# Design review: a nanobody against the Roadblock/LC7 domain-containing protein from *Staphylothermus*

The residue that gives this site its character is a methionine midway along a target helix, with more greasy side chains around it and charged ones at the edges. The target is the Roadblock/LC7 domain-containing protein from *Staphylothermus*; the binder is a nanobody. Nothing here was measured: the structures are modelled, and each verdict on binding is a computed one, resting on how a structure prediction model rated the interface.

Target: MSTGFAVAVIDDQGRVIDYSAPINMSFDTLREAIRLGYDMFRMINVIVKEIGYEKPRNITVKMNNYEITVFSRGSKIIVVIFSNEELIPATMNISKATMET

Starting nanobody: QVQLQESGGGLVQAGGSLRLSCAASGRTSSISGVGWFRQAPGTEREFVAAILWSSGVAYYADSVKGRFTISIDKAKNTVYLQMNSLKPEDTAVYYCAALEFGPGPGAFEYWGQGTQVTVSS

This is the structural model for those sequences.
């Protein structure tokens, strides 16, 4: 059962320039999820660039206590964080994530 | 700058194992992640595995999932690729590459020289 979701906007320098989060979401959880989402999005994009694949439209990863969806809009990176009870794997299959849009 | 050195390649029979190492030196605090790529003659470069330096989150190509494991020893600034159940199709030069921490989309800017892995049937 989810307790809410948050949204963060990250500029092309990796700075969080805006965010909105539920009152009951811990700041540590929010900060950690944003950082991980940004790092994961960057890594996947440079991998697919290196092997000549098209950049994915979005990437969704389940974590222990939350689910992160990351996508770009212009030069901005949007991180959406949805709190849930499902276990979130630390490992993700890059080929499937890259090919699924 | 960052320098990368691969080691651990060699000749092995199908079904065997090898462990590759990617030792990083120089400005290693700037590394946000390391990837392994491979290329056989006459083919395009292929992604193998990657790991985020700080979190340890790992990525694998479908062709190696379940057989290869990437790991990091932060104290030694070294990334390992454990390759089990090797197949002749795994024969290639393996390269490690580093993604730097920093603003913008990034790129794998630092590459090792490569280490040859040959799997005989």
């Amino acid at each position: 059962m989810s307790t809410g979701f948050a949204v963060a906007v990250i500029d092309d320098q990796g700075r969080v320039i805006d965010y909105s989060a539920p009152i009951n979401m811990s700041f540590d959880t929010l900060r950690e999820a944003i950082r991980l989402g940004y790092d994961m999005f960057r890594m996947i994009n440079v991998i697919v660039k290196e092997i000549g694949y098209e950049k994915p439209r979005n990437i969704t990863v389940k974590m222990n206590n939350y689910e992160i969806t990351v996508f770009s809009r212009g030069s901005k990176i949007i991180v959406v964080i949805f709190s849930n009870e499902e276990l979130i794997p630390a490992t993700m299959n890059i080929s499937k994530a890259t090919m699924e849009t | 700058q960052v320098q990368l050195q691969e080691s651990g390649g060699g000749l092995v029979q199908a079904g065997g194992s090898l462990r590759l190492s990617c030792a990083a030196s120089g400005r290693t605090s700037s590394i946000s992640g390391v990837g392994w790529f491979r290329q056989a003659p006459g083919t395009e470069r292929e992604f193998v595995a990657a790991i985020l330096w700080s979190s340890g989150v790992a990525y694998y190509a479908d062709s190696v999932k379940g057989r290869f494991t990437i790991s990091i020893d932060k104290a030694k600034n070294t990334v390992y690729l454990q390759m089990n159940s090797l197949k002749p199709e795994d024969t290639a030069v393996y390269y490690c590459a580093a993604l730097e921490f920093g603003p913008g989309p990034g790129a794998f800017e630092y590459w090792g020289q490569g280490t040859q892995v040959t799997v005989s049937s």

Numbering runs sequentially along each chain. The methionine is the target's M43. In the starting model, the binder's L52 and Y59 (CDR2) and L99 and F108 (CDR3) all lay against it. CDR3 also ran along the target's R42, to which the backbones of E100 and G104 hydrogen-bonded. At the far edge, the binder's framework residues F37, R45, F47 and W111 gathered around the target's I47, E50 and I51, with R45 forming a salt bridge to E50.

## 1. P105→D

P105 sits in CDR3. In the starting design it came only loosely near the target's R42 and V46.

With aspartate there, the modelled interaction got stronger, and P105→D was carried into the baseline. D105 itself made just a light approach to the target's K49. Elsewhere, the binder's V57 now rested on the target's M40, and the backbone of G106 hydrogen-bonded to K49. A negative charge close to a lysine is a plausible source of the gain.

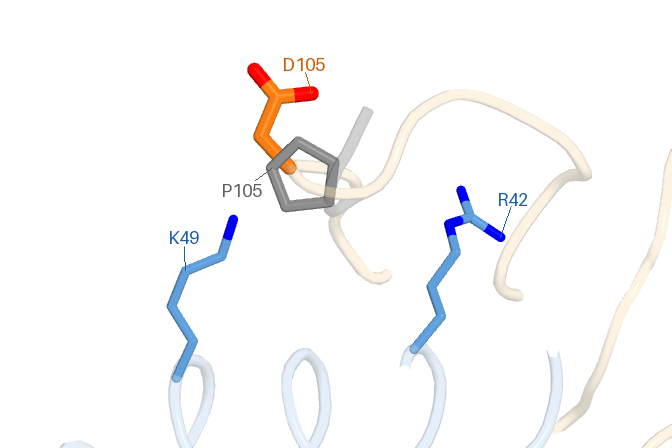
P105→D, with the old side chain in gray, the new one in orange and the target's R42 and K49 in blue. Throughout, dashed lines are the polar contacts of just the one model drawn; the text counts only contacts that most of the models share.

## 2. G33→V / L99→F / D105→Y

G33, in CDR1, sat lightly beside the target's M43. L99, in CDR3, was packed against M43 and V46. D105 was the aspartate near K49.

The modelled interaction got much weaker, and the baseline stayed as it was. The model gave no placement firm enough to read contacts from. Valine adds bulk, phenylalanine adds a ring, and tyrosine removes a negative charge near a lysine; with all three made together, none can be singled out.

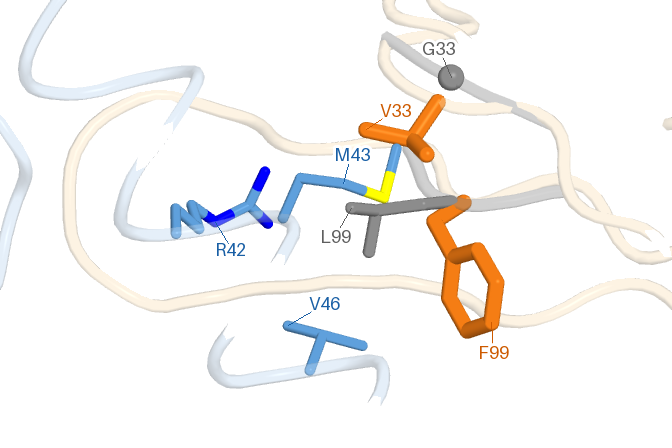
G33→V and L99→F, with the variant laid onto the earlier design's pose, near the target's R42, M43 and V46.

## 3. E100→A / G102→D / G104→E

All three positions are in CDR3. The backbones of E100 and G102 each hydrogen-bonded to the target's R42, while G104 sat close to the target's D12, Y38 and R42.

This variant lost heavily: the modelled interaction got far weaker, the binder had no reliable position on the target, and the baseline was kept. Two glycines had gained side chains where the loop runs close to the target, so crowding is a possible cause, though the variant doesn't separate the three substitutions.

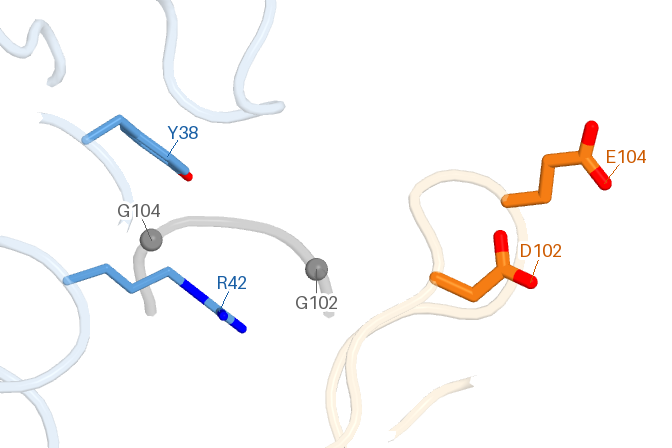
G102→D and G104→E, with the variant laid onto the earlier design's pose, near the target's Y38 and R42.

## 4. L99→F / F101→L / F108→Y

These are three more CDR3 positions. L99 packed against the target's M43 and V46, F101 only grazed R42, and F108 covered M43, V46, I47 and E50.

Again the modelled interaction got much weaker, and nothing was carried forward. No dependable pose came out, so there are no new contacts to compare. The old contacts don't show which substitution did the damage.

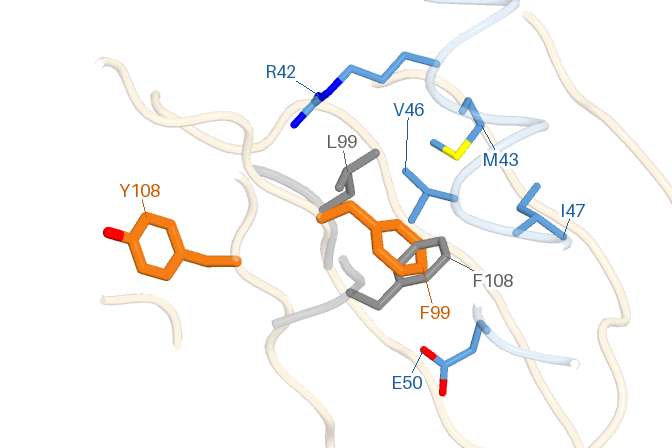
L99→F and F108→Y, with the variant laid onto the earlier design's pose, near the target's R42, M43, V46, I47 and E50.

## 5. V57→F

V57, in CDR2, rested on the target's M40.

The modelled interaction held about level, so the baseline kept its valine. F57 reached further than V57 had, covering the target's L36 and V61 as well as M40. At the same time the backbone hydrogen bond from G106 to K49 disappeared, and one from D105 to R42 appeared. The larger ring found more greasy surface, but that brought no clear predicted gain.

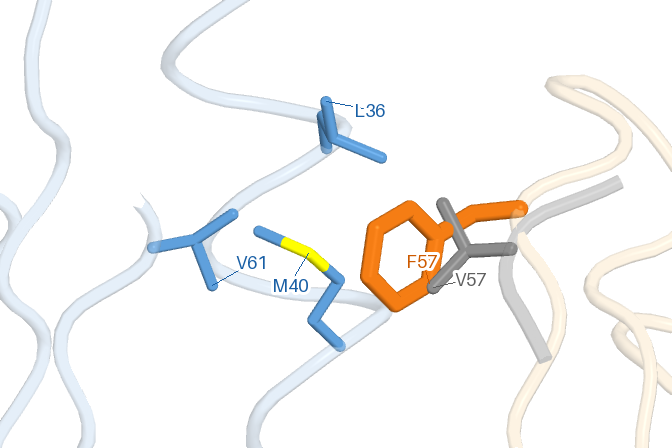
V57→F beside the target's L36, M40 and V61.

## 6. S29→F / V57→F / L99→F

S29, in CDR1, had no steady contact with the target. V57 rested on the target's M40, and L99 on M43 and V46.

Here the modelled interaction got stronger, and all three substitutions joined the baseline. F29 still made no steady contact. F57 covered the target's L36, M40, M43 and V61, and F99 kept to M43 and V46. The unchanged F101 now packed against D39, R42 and M43, while the E100 backbone lost its hydrogen bond to R42. Since V57→F alone had been neutral, the gain probably needed S29→F, L99→F or the combination; the closer fit of F101 may be part of it.

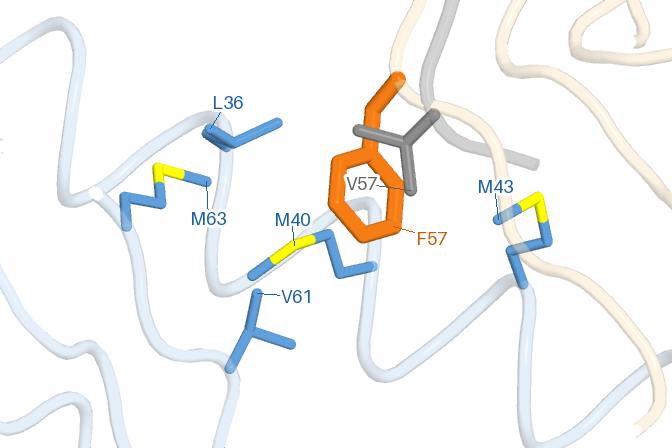
V57→F beside the target's L36, M40, M43, V61 and M63.

## 7. A107→S

A107, in CDR3, sat lightly near the target's V46 and K49.

The substitution left the modelled interaction about where it was, and the baseline was unchanged. S107 stayed loosely near V46, and D105 no longer packed against the target's N45. One small side chain had replaced another at a spot with little contact, which fits the small effect.

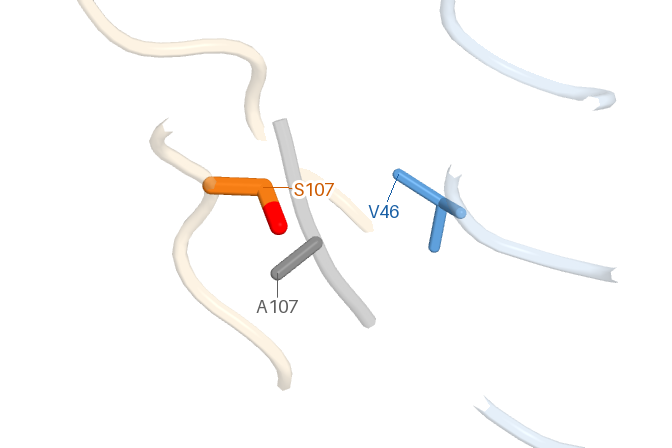
A107→S near the target's V46, with the old binder laid onto the new pose.

## 8. L52→V / S54→K / F108→L

L52, in CDR2, packed against the target's D39, M40 and M43. S54, also in CDR2, was loosely near D39. F108, in CDR3, covered V46, I47 and E50.

The modelled interaction got far weaker, and the baseline stood. The nanobody had also moved to a different pose. V52 was left loosely near the target's I47 and I51, and K54 had no steady contact, so its positive charge did not settle against D39. L108 packed on M40 and V61, its backbone bonded to the backbones of T60 and K62. With the whole binder displaced, the contacts don't reveal which substitution was responsible.

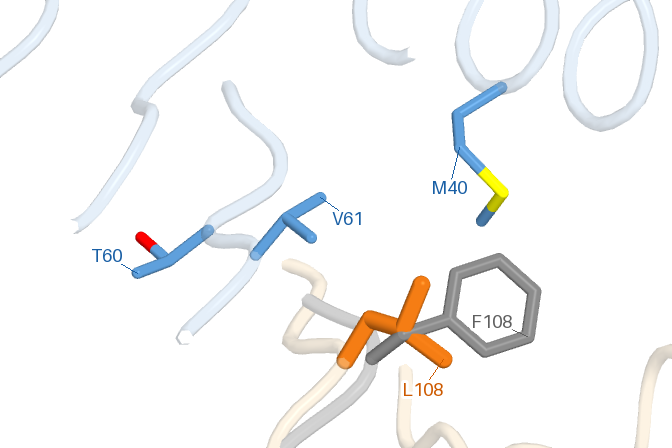
F108→L near the target's M40, T60 and V61, with the old binder laid onto the new pose.

## 9. F57→V / F99→L / F108→K

F57 covered the target's L36, M40, M43 and V61. F99 packed on M43 and V46, and F108 on V46, I47 and E50.

The modelled interaction weakened severely, with no trustworthy placement, and none of the three was kept. Valine at 57 and leucine at 99 had both served in an earlier baseline, so the lysine, a charge set beside the greasy V46 and I47, is the likelier problem. The variant doesn't prove it.

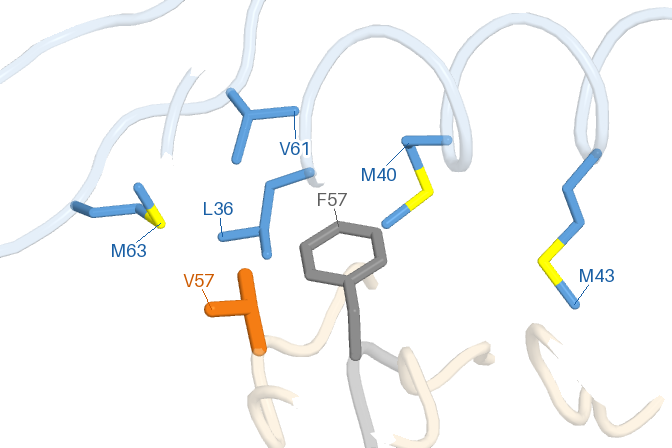
F57→V beside the target's L36, M40, M43, V61 and M63.

## 10. L52→F / F57→N / F101→R

L52 packed on the target's D39, M40 and M43, F57 on L36, M40, M43 and V61, and F101 on D39, R42 and M43.

Once more the modelled interaction got far weaker, the pose could not be relied on, and the baseline remained. Arginine at 101 would bring a positive charge towards the target's R42, which may have counted against it, but the other two substitutions could have contributed.

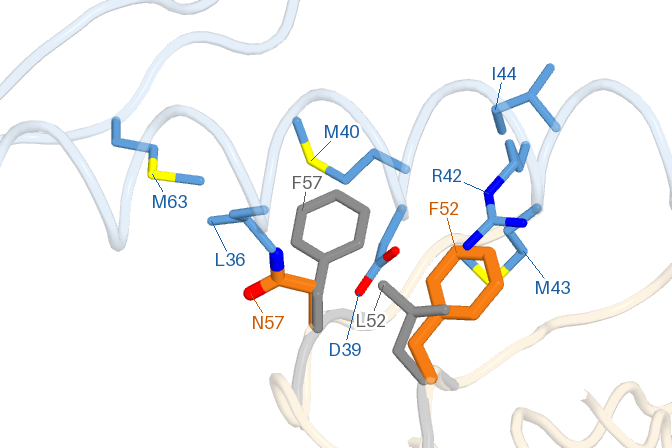
L52→F and F57→N, with the variant laid onto the earlier design's pose, near the target's L36, D39, M40, R42, M43, I44 and M63.

## 11. F57→Y

F57 was still spread over the target's L36, M40, M43 and V61.

There was little to choose between this variant and the baseline: the modelled interaction stayed about the same, and phenylalanine was retained. Y57 held on to L36 and M40 but gave up M43 and V61. Keeping an aromatic ring on M40 may have been enough.

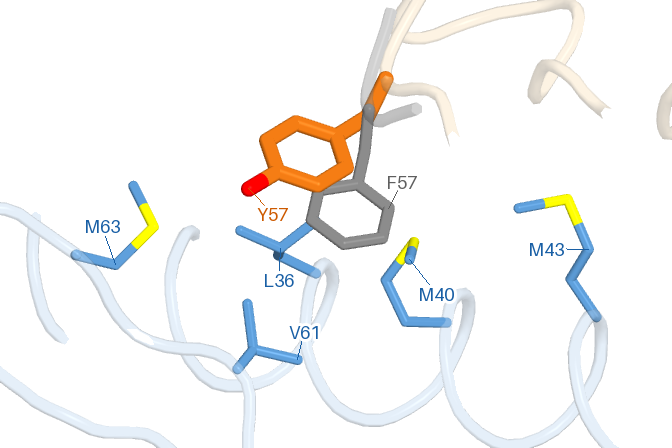
F57→Y beside the target's L36, M40, M43, V61 and M63.

## 12. F108→M

F108 packed against the target's V46, I47 and E50.

The modelled interaction was again roughly unchanged, so the baseline kept F108. M108 had no steady contact at all. In its place, the G104 backbone bonded to the backbone of D12, and the backbones of G104 and G106 both hydrogen-bonded to R42. F57 lost M43, and D105 lost N45. The new hydrogen bonds may have made up for the lost packing.

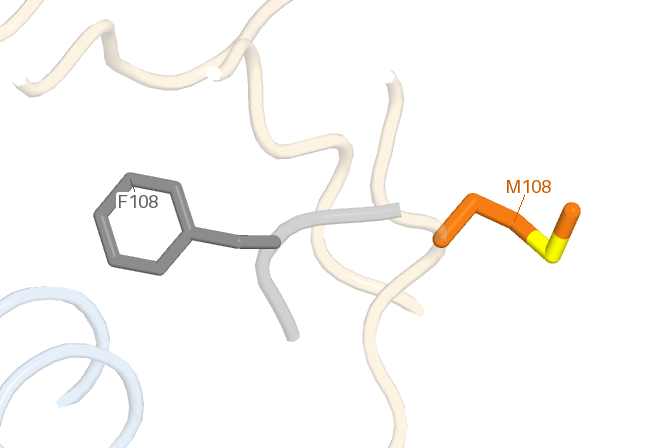
F108→M, with the old binder laid onto the new pose and no target residue close enough to be drawn.

## 13. F99→L

F99 packed on the target's M43 and V46.

The modelled interaction got weaker, and F99 stayed. L99 touched the same two residues, and the only listed loss was D105's contact with N45. Leucine is smaller and has no aromatic ring, so it may fill this spot less well, although the contacts themselves hardly show it.

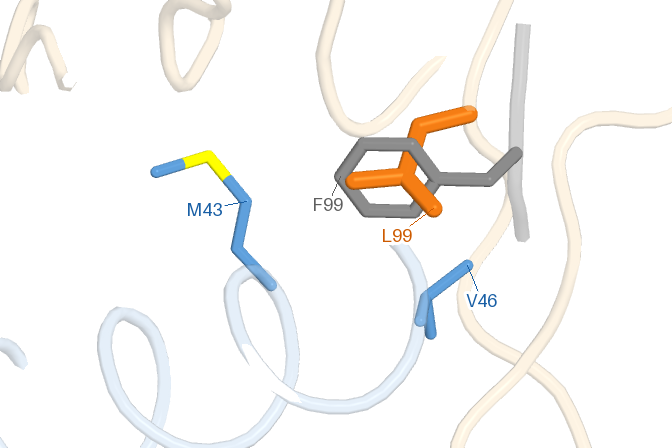
F99→L beside the target's M43 and V46.

## 14. A50→T / L52→F / Y59→F

All three are in CDR2. A50 was loosely near the target's M43 and I47, L52 packed on D39, M40 and M43, and Y59 packed on I44.

The modelled interaction got weaker, and the baseline was left alone. Yet T50 now packed on I47, F52 kept all of L52's contacts, and F59 spread over M40, M43, I44 and I47. The backbones of G104 and G106 also gained hydrogen bonds to the target. Against that, F57 lost M43, D105 lost N45 and F108 lost V46. The contacts don't explain the result.

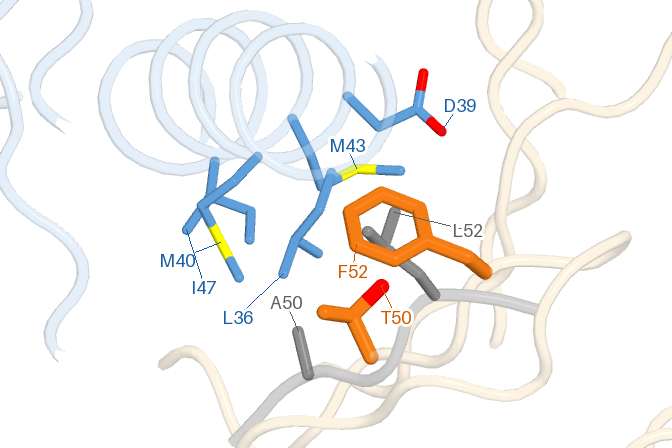
A50→T and L52→F near the target's L36, D39, M40, M43 and I47.

## 15. L52→A / F101→L / F108→Y

L52 packed on the target's D39, M40 and M43, F101 on D39, R42 and M43, and F108 on V46, I47 and E50.

The modelled interaction fell away sharply, leaving no usable pose and no change to the baseline. Alanine gives up most of the greasy surface leucine had offered the two methionines, a likely contributor. F101→L and F108→Y had also failed together in variant 4, so they remain under suspicion too.

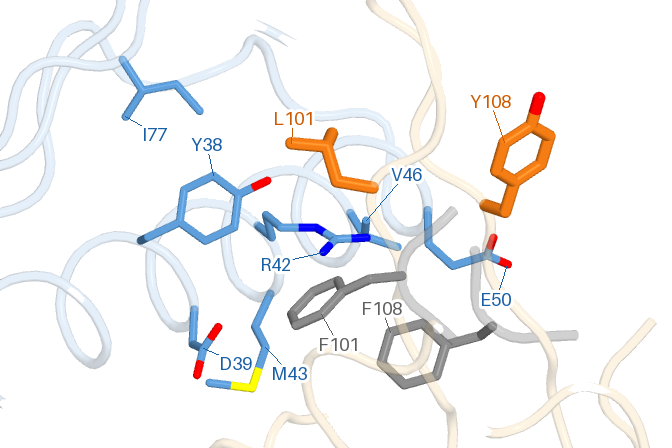
F101→L and F108→Y near the target's Y38, D39, R42, M43, V46, E50 and I77.

## 16. A58→T / F108→T / E109→R

A58, in CDR2, and E109, in CDR3, had no steady contact with the target. F108 packed on V46, I47 and E50.

The modelled interaction got stronger, and all three substitutions entered the baseline. R109 packed on the target's E50 and formed a salt bridge with it, despite lying close to the like-charged K49. T58 and T108 had no steady contact. The side chain of Y59 now hydrogen-bonded to the backbone of M40 and also packed on M43, and A50 packed on I47; F57 lost M43, and D105 lost N45. The new pairing of opposite charges is the most visible candidate for the gain, but it was not tested alone.

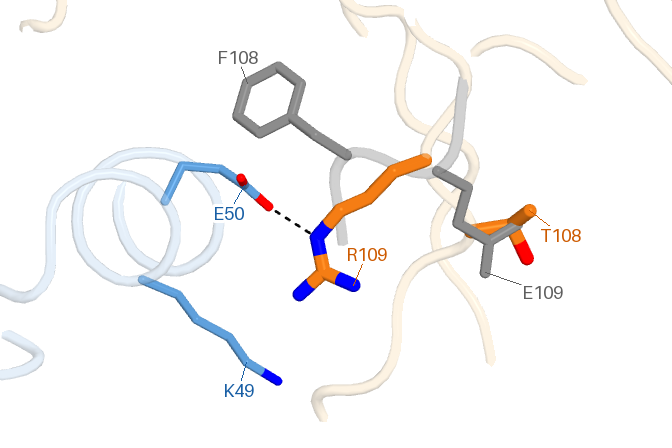
F108→T and E109→R near the target's K49 and E50, with the old binder laid onto the new pose.

## 17. F57→S

In this baseline, F57 packed on the target's M40.

The modelled interaction got much weaker, so phenylalanine stayed. S57 was only loosely near L36, and although Y59 moved onto M40, that did not rescue the variant. Serine is small and polar, a poor replacement for a ring lying on a methionine.

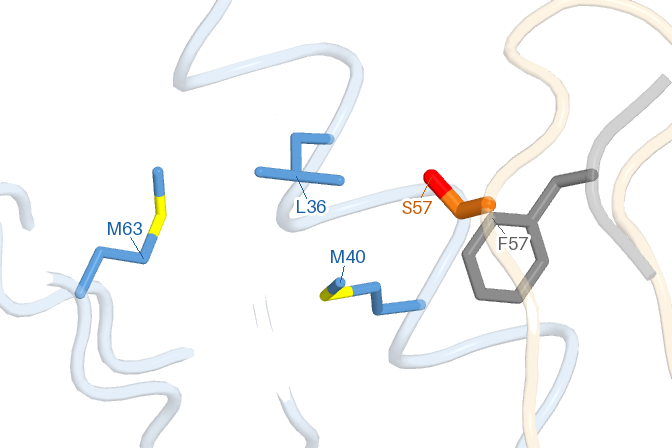
F57→S near the target's L36, M40 and M63.

## 18. F101→S

F101 packed on the target's D39, R42, M43 and V46.

The modelled interaction got far weaker, the binder no longer had a credible placement, and F101 was retained. Serine has far too little surface to replace a ring that touched four target residues, which probably explains much of the loss.

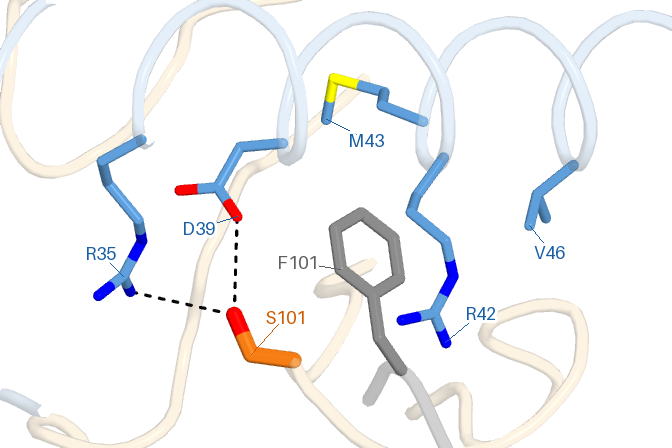
F101→S near the target's R35, D39, R42, M43 and V46.

## The final design

The best design was variant 16. It differs from the start by S29→F, V57→F, A58→T, L99→F, P105→D, F108→T and E109→R, and its predicted binding is far stronger. In its model, D105 also forms a salt bridge with the target's K55.

Final nanobody: QVQLQESGGGLVQAGGSLRLSCAASGRTFSISGVGWFRQAPGTEREFVAAILWSSGFTYYADSVKGRFTISIDKAKNTVYLQMNSLKPEDTAVYYCAAFEFGPGDGATRYWGQGTQVTVSS

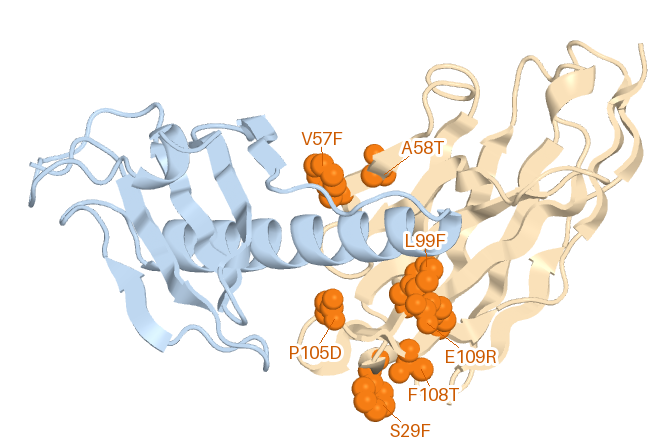
The whole final complex, with the target in pale blue, the binder in pale orange and the side chains that differ from the start as orange spheres.

## What this target wants from a binder

The predictions favor large greasy side chains over the target's methionine-rich helix. Binder position 101 carries much of this: phenylalanine lies across D39, R42, M43 and V46, and serine alone was ruinous. Leucine and arginine there failed too, but only in combinations. At 99, phenylalanine was favored over leucine against M43 and V46. At 57, facing M40, phenylalanine and tyrosine were equivalent, and valine matched phenylalanine in an early baseline; serine is the one to avoid.

Leucine at 52 is worth keeping over D39, M40 and M43. Valine, alanine and phenylalanine all appeared there only in losing variants, though never alone. The same caution covers Y59, whose side chain bonds to the M40 backbone, and the glycines at 102 and 104, whose backbones bond to the target.

Charge is best matched at the edges. Aspartate at 105 suits the lysines K49 and K55, and arginine at 109 appears to suit E50, although its gain came in a combination. Position 108 is more forgiving than its early contacts suggested: methionine was neutral and threonine was part of the best design, while tyrosine, leucine and lysine appeared only in failed combinations. Position 107 accepted alanine or serine alike. The framework residues around I47, E50 and I51 were never varied, so the predictions give no reason to disturb them.